Substitutions in a minibinder against NrdH-redoxin

The target is NrdH-redoxin from Gammaproteobacteria: MKKLILVSLVILLYQKWGVIDSYFNPLPDYSQAHDGQVILYSTEWCGYCKKTRALLNENNIAFYEYDIEKSEEGNAQHKKLGGRGVPVLLINGEVIKGYNPTRILALANKL

The starting binder, 90 residues long: DEEIFMEFRPRELLEALEEGEEEFFEAMTPEQREELRRLARRAIREGGGARFIIIIRRNSSGRMQIQIIIINPNYSNYYIYYYFNFYFND

Computed backbone of the complex, before any changes:
Amino acid sequence: MKKLILVSLVILLYQKWGVIDSYFNPLPDYSQAHDGQVILYSTEWCGYCKKTRALLNENNIAFYEYDIEKSEEGNAQHKKLGGRGVPVLLINGEVIKGYNPTRILALANKL
Amino acid sequence: DEEIFMEFRPRELLEALEEGEEEFFEAMTPEQREELRRLARRAIREGGGARFIIIIRRNSSGRMQIQIIIINPNYSNYYIYYYFNFYFND
């Protein structure tokens, strides 16, 4: 009985490791260098980055944009935030991977 | 219902698959992941200019669908289209 409870706790902790790690090692909030604005990590070839710009502009959401293929700083930030593809956004300390208009607007409205 | 659209160069997609960081990769079978790796490696061999568009659709019942569109400049009038369909258990 005690061994089954321990194994279950270990499995739960392992499954929740990403949450536990982010609590103790929070991702950098790069928006502080940009007046708390939304940060967009993008490339020139990215069609859904274009859709993201359009969404932000249509909703009057101010943002700072890095082209991750031209900016060493933007490239480094994108990788540090766990980005592998584009677009990636940092909004109110939260990372959004991909064009997700519902979530983007939900987070931006908390600003 | 939720749609997420991500774009990758072939090398970045291959790196993401190897690291296993994306939720949708965990839902794929080993055979599906290996097929995607083969497609990414082929795209690198063909010059690396291809784009992989990954479309993730999740409905309120927990059904997830993943669509992968490959846009390769060597085939300017064609899209390579792949479709994977998964279900997550709650």

All structures and changes in binding described here are computed, and none is measured.

Round 1. With Phe5Ile, Met6Phe and Glu21Leu, the binder's predicted affinity stays about where it was. In the binder's first strand, Ile5 keeps the contacts with target Tyr48 and Tyr99, including the backbone hydrogen bond to Tyr99, and Phe6 touches target Lys97 and Gly98. Loop residue 21 gives up its salt bridge to target Arg84, but binder Glu15 forms one. The parent sequence, meaning the best design so far, remains the starting binder.

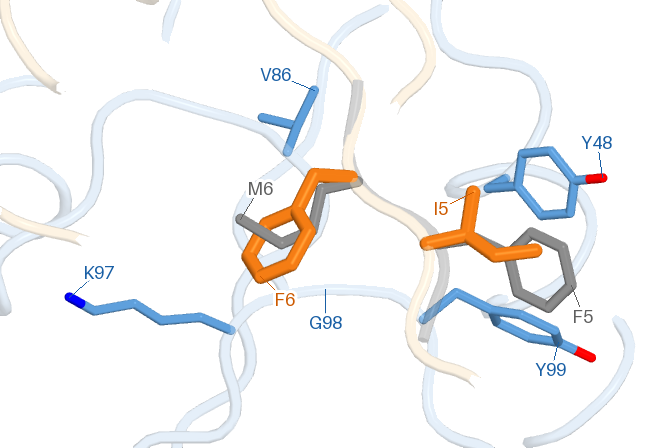
Phe5Ile and Met6Phe beside target Tyr48, Lys97, Gly98 and Tyr99, with old side chains gray, new ones orange and target residues blue. These views use one predicted model apiece and draw its polar contacts as dashes; some don't hold up in repeat predictions, and the text doesn't count them.

Round 2. Binding is modelled for the Glu2Asn, Phe5Trp and Glu15Gln variant, and the result is a large loss relative to the parent sequence. Asn2 loses the hydrogen bond to target Asn100, and Gln15 gives up a marginal contact with target Arg84. Trp5 touches the same target tyrosines as Phe5, so the contacts hardly explain so large a drop, although the bigger ring may fit poorly there. The variant is dropped.

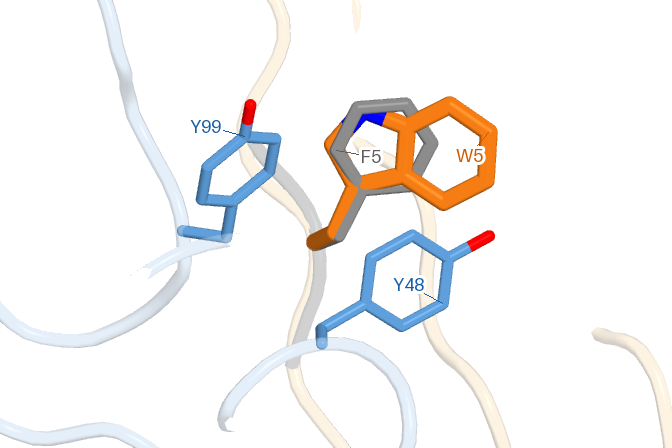
Phe5Trp beside target Tyr48 and Tyr99.

Round 3. The Glu31Asn, Glu35Arg and Asn77Ser variant's predicted grip on the target is no tighter or looser than before. These positions, in the binder's second helix and fourth strand, make no lasting contact with the target in either form, which probably explains why even a charge reversal passes unnoticed. The parent sequence stands.

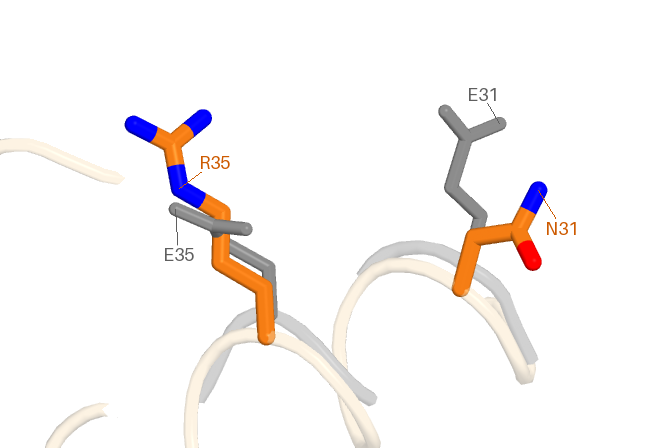
Glu31Asn and Glu35Arg, with no target residue near enough to draw.

Round 4. For Glu7Ser, Glu15Leu, Glu19Asp and Glu21Gln, the predicted binding outlook is neutral. Binder Glu7 lies against target Trp45, Cys46 and Tyr48 and hydrogen-bonds to the backbone of target Gly47 and Tyr48. Of these, Ser7 retains only the Trp45 contact, but its backbone still pairs with target Val86. At target Arg84, Leu15 adds packing and Asp19 keeps a salt bridge while Gln21 loses one, so gains may offset losses. Nothing is carried forward.

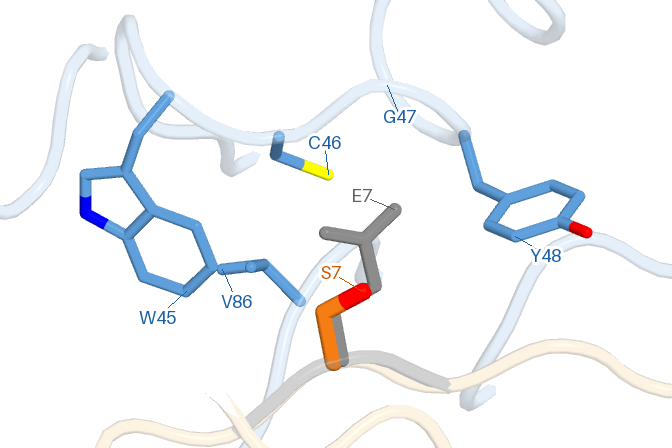
Glu7Ser beside target Trp45, Cys46, Gly47, Tyr48 and Val86.

Round 5. Carrying Glu2Asp, Ile4Val, Phe8Ile and Glu21Gln, the binder forms a predicted interaction that about matches that of the parent sequence. Asp2 still hydrogen-bonds to target Asn100, Val4 still meets target Gly98 and Asn100, and Ile8 replaces the ring against target Arg84 and Gly85. These smaller side chains seem to do the same jobs, and the salt bridge at binder position 21 again looks dispensable. The parent sequence is unchanged.

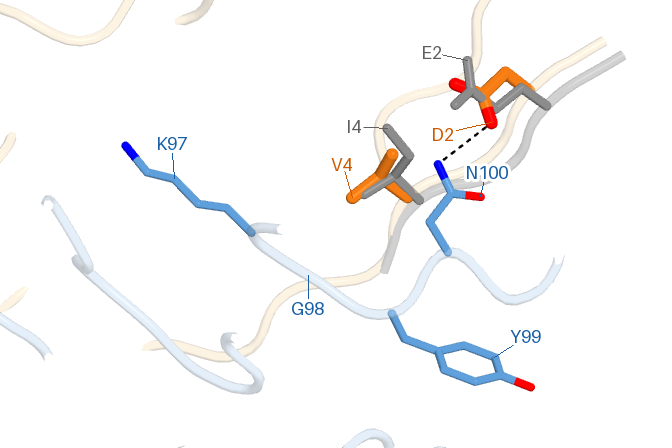
Ile4Val and Glu2Asp beside target Lys97, Gly98, Tyr99 and Asn100.

Round 6. Glu2Lys, Phe8Gly, Ala16Ile and Glu19Pro together appear detrimental to predicted binding. Gly8 has no side chain to lay against target Arg84 and Gly85, and only grazes target Trp45. Lys2 loses the hydrogen bond to target Asn100. Ile16 still contacts target Arg84, but Pro19 loses its salt bridge to that residue and may disturb the binder's first helix. Any of these losses could contribute, and the variant is set aside.

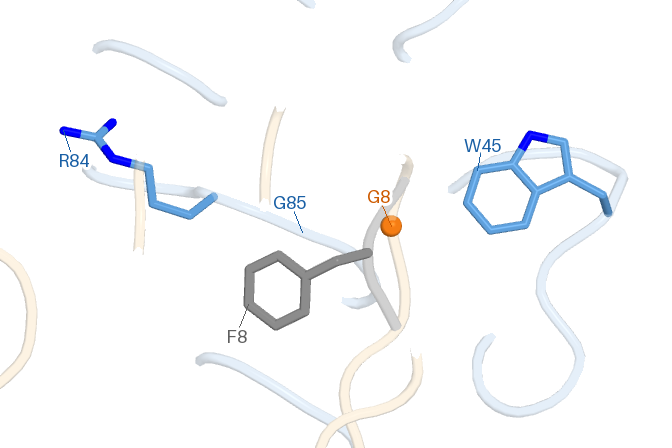
Phe8Gly beside target Trp45, Arg84 and Gly85.

Round 7. With Glu7Met, Arg9Val, Glu21Trp and Ile53Phe, predicted affinity falls sharply. The variant cannot be placed reliably on the target, so its contacts are unknown. In the parent sequence, which is kept, these positions touch target Trp45, Tyr48 and Arg84. Methionine is poorly suited to Glu7's hydrogen bonds with the target backbone, but Ser7 manages without them, so burying a long, nonpolar side chain at that polar site may be the greater problem. The other substitutions could also be responsible.

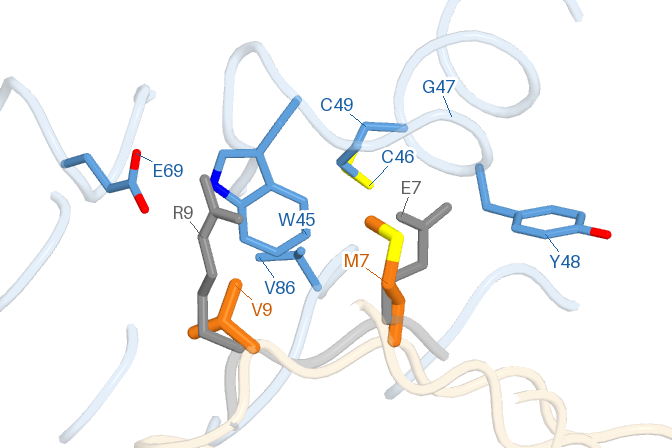
Glu7Met and Arg9Val, overlaid on the parent's pose, near target Trp45, Cys46, Gly47, Tyr48 and Glu69.

Round 8. For the Glu7Gln, Phe8Trp and Glu12Ala variant, computed binding comes out level with the parent sequence. Gln7 reproduces the contacts of Glu7, including the hydrogen bonds to the backbone of target Gly47 and Tyr48, which suggests that a negative charge is not required. Trp8 covers target Arg84 and Gly85 as Phe8 does, and binder position 12 remains at the fringe of Arg84. The substitutions are not retained.

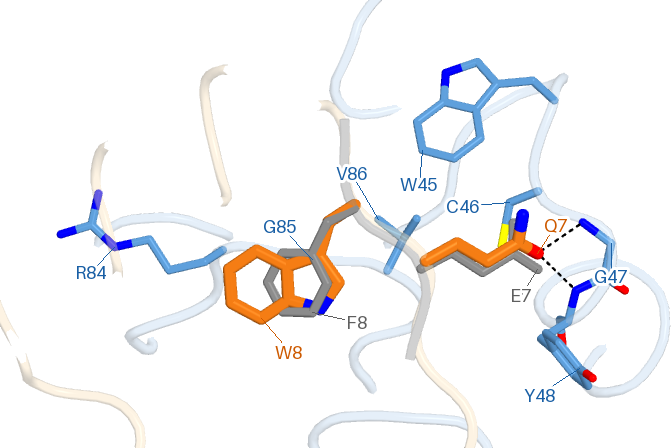
Glu7Gln and Phe8Trp beside target Trp45, Cys46, Gly47, Tyr48, Arg84 and Gly85.

Round 9. The Glu7Arg, Glu12Lys, Glu19Asn and Glu22Gln variant's modelled grip is far looser than before. No dependable bound structure emerges. The substitutions remove the acids that pair with target Arg84 and Lys97, and put a lysine near Arg84. Arg7 also brings a long, positive side chain to the start of a target helix, where exposed backbone NH groups generally prefer hydrogen-bond acceptors. Both charge and size are plausible causes, and the parent sequence stays.

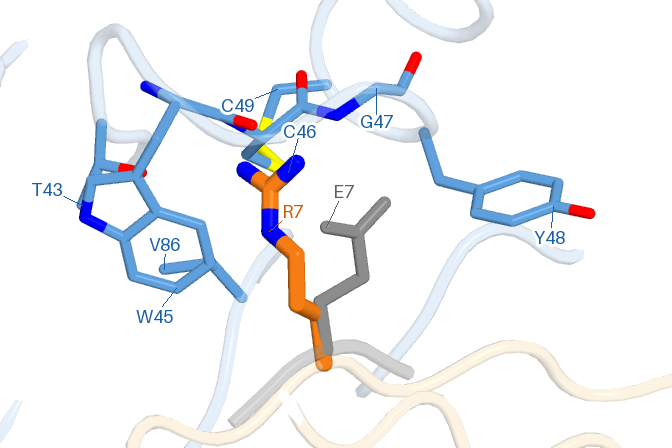
Glu7Arg, overlaid on the parent's pose, near target Trp45, Cys46, Gly47, Tyr48 and Cys49.

Round 10. The predicted outlook for binding with Ile4Leu, Phe5Tyr and Phe8Tyr is negative. Leu4 keeps the contact with target Gly98 but loses target Asn100. Tyr5 and Tyr8 have the same partners as the phenylalanines they replace, so the contacts explain little. As with Trp5, enlarging binder position 5 accompanies a loss, hinting at limited room beside target Tyr48 and Tyr99. The variant is discarded.

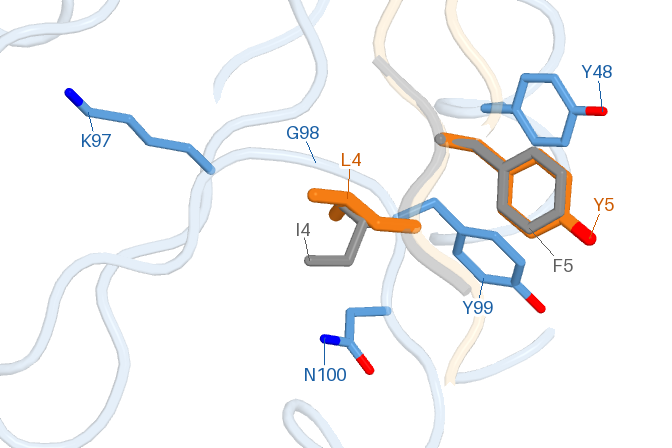
Phe5Tyr and Ile4Leu beside target Tyr48, Gly98, Tyr99 and Asn100.

Round 11. Carrying Glu21Ser, Arg42Glu and Phe86Asp, the binder is predicted to interact with the target more strongly than the parent sequence does. Ser21 gives up the salt bridge to target Arg84 and only brushes it and target Lys97, while Glu12 and Glu15 in the binder's first helix now pair with Arg84. Binder Glu42 and Asp86 stay out of contact, though their negative charge could suit this basic target surface from a distance. No substitution can be credited alone, and all three enter the new parent sequence.

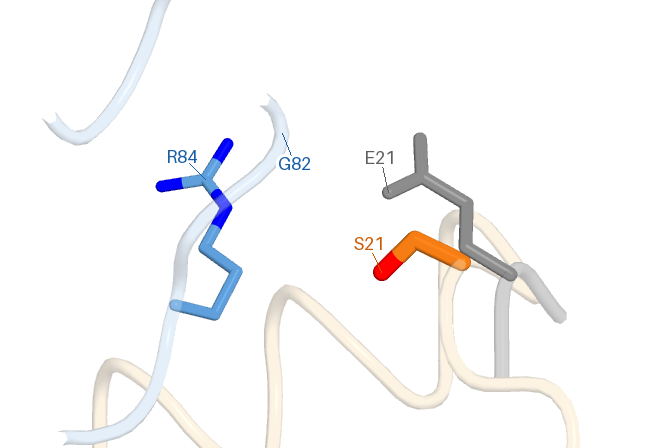
Glu21Ser beside target Gly82 and Arg84.

Round 12. Phe5Ala, Glu19Asp, Gly47Ile and Ile53Thr together appear beneficial to predicted binding. Ala5 loses the packing against target Tyr99 but keeps the backbone hydrogen bond to it. Both Ala5 and Thr53, in the binder's second strand, still touch target Tyr48. Binder Glu3 now lies against Tyr48, hydrogen-bonds to it and forms a salt bridge with target Lys51, perhaps because the smaller side chains leave room.

These gains seem to outweigh the loss of binder Glu2's hydrogen bond to target Asn100, Ile4's contact with target Gly98, and the salt bridges from binder positions 12 and 19 to target Arg84. Binder Ile47 stays off the interface. This variant becomes the parent sequence.

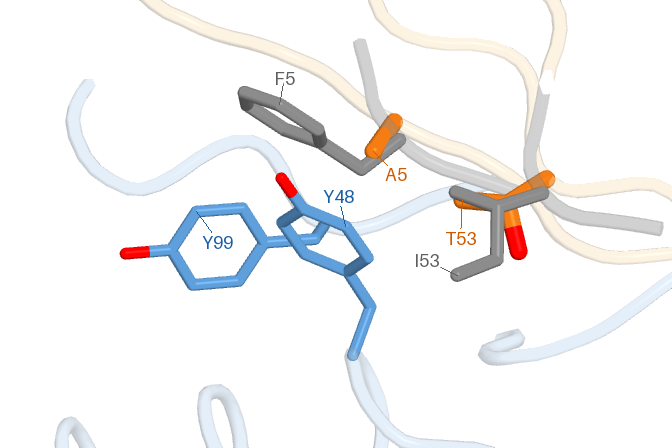
Phe5Ala and Ile53Thr beside target Tyr48 and Tyr99.

Round 13. With Glu3Gly, Glu7Arg, Phe8Asn and Glu12Asp, the computed affinity drops steeply. The variant's position on the target is too uncertain to read contacts from. Gly3 removes the side chain that has just engaged target Tyr48 and Lys51, Asn8 replaces the hydrophobic cover over target Arg84 and Gly85, and Arg7 again accompanies a large loss. Their shares cannot be separated, and the parent sequence is retained.

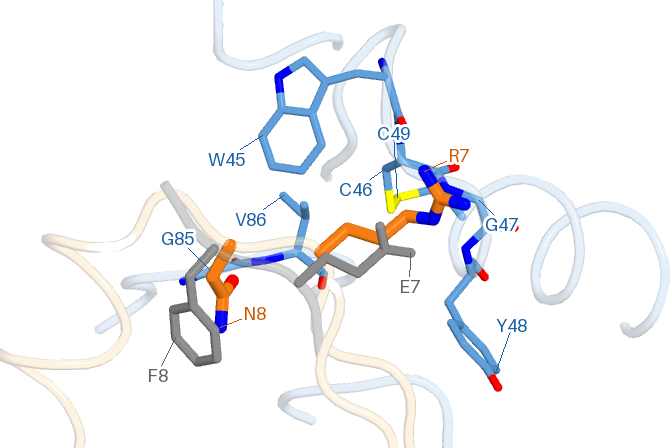
Glu7Arg and Phe8Asn, overlaid on the parent's pose, near target Trp45, Cys46, Tyr48, Gly85 and Val86.

Round 14. Predicted binding for the Phe8Tyr, Glu31Asn and Phe88Tyr variant is on a par with the parent sequence. Tyr8 rests against target Arg84 and Gly85 as Phe8 does, and the other two positions are off the interface. This suggests that the loss in round 10 owes more to Leu4 or Tyr5, although the parent differs. Nothing is adopted.

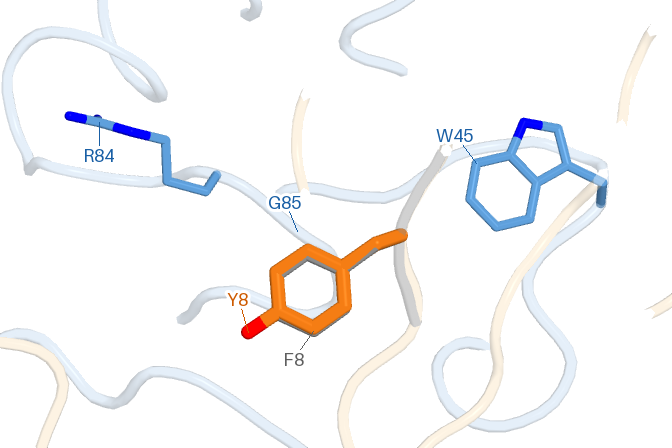
Phe8Tyr beside target Trp45, Arg84 and Gly85.

Round 15. The Glu7Tyr, Phe8Asn, Arg9Phe and Arg51Trp variant's expected grip is much looser than before. No trustworthy complex is obtained. In the parent sequence, binder Arg9 and Arg51 lie against target Trp45, and Arg9 also pairs with target Glu69. Aromatic replacements cannot make that salt bridge and may crowd Trp45, while Tyr7 may be too bulky for its site. The variant is dropped.

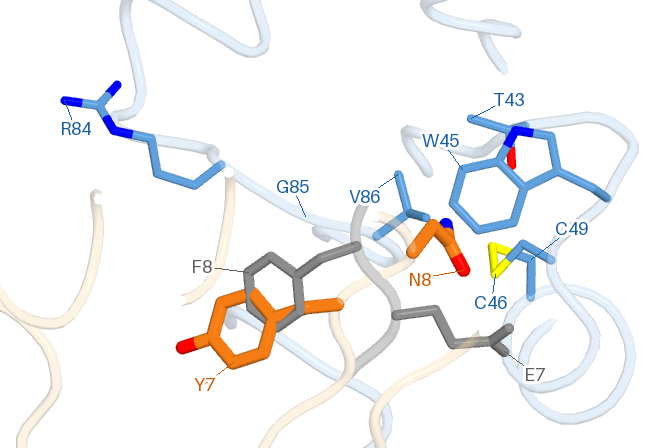
Glu7Tyr and Phe8Asn, overlaid on the parent's pose, near target Trp45, Cys46, Arg84, Gly85 and Val86.

Round 16. For Ala5Phe, Met6Asp and Glu7Met, the predicted binding outlook is strongly negative. How the variant sits on the target is unresolved. Phe5 is compatible with binding in earlier parents, so suspicion falls more on the other two. Asp6 puts a charge where Met6 lies against target Gly85, Lys97 and Gly98, and Met7 recurs from round 7. The parent sequence holds.

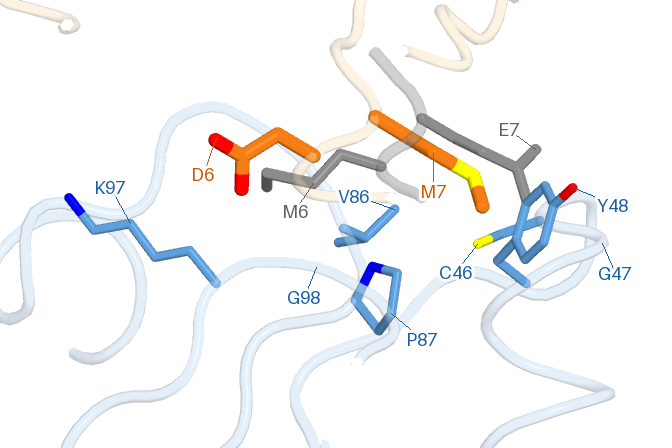
Glu7Met and Met6Asp, overlaid on the parent's pose, near target Cys46, Gly47, Tyr48, Val86, Lys97 and Gly98.

The best design is the round 12 variant, which is predicted to bind far better than the start and has a confidently modelled interface. It carries Phe5Ala, Glu19Asp, Glu21Ser, Arg42Glu, Gly47Ile, Ile53Thr and Phe86Asp.

Final sequence: DEEIAMEFRPRELLEALEDGSEEFFEAMTPEQREELRRLAREAIREIGGARFTIIIRRNSSGRMQIQIIIINPNYSNYYIYYYFNDYFND

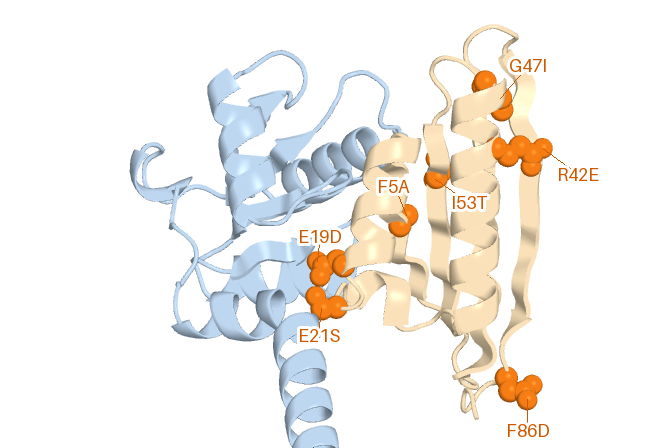
The final complex, with the target pale blue, the binder pale orange and side chains that differ from the start as orange spheres.

The predictions favor a binder whose first strand pairs its backbone with the target, position 5 with Tyr99 and position 7 with Val86. At binder position 7 they favor Glu or Gln, which hydrogen-bond to the backbone of target Gly47 and Tyr48, and they tolerate Ser. Every variant with Met, Arg or Tyr there fares far worse, though always alongside other substitutions.

Binder position 5 appears best kept no larger than Phe, with Ala in the best design and Glu3 reaching target Tyr48 and Lys51. Position 6 suits a hydrophobic Met or Phe, and position 8 accepts Phe, Ile, Tyr or Trp. Trp or Tyr at 5, Asp at 6, and Gly or Asn at 8 occur only in variants predicted to bind less well.

Around this strand, the favored design keeps binder Arg9 and Arg51 against target Trp45, with Thr53 and Ile55 against target Tyr48. It also offers acids to the target's basic residues, Glu15 to Arg84 and Glu22 to Lys97. The choice of acid that meets Arg84 seems flexible, but the predictions caution against stripping several from this face or replacing them with positive charges.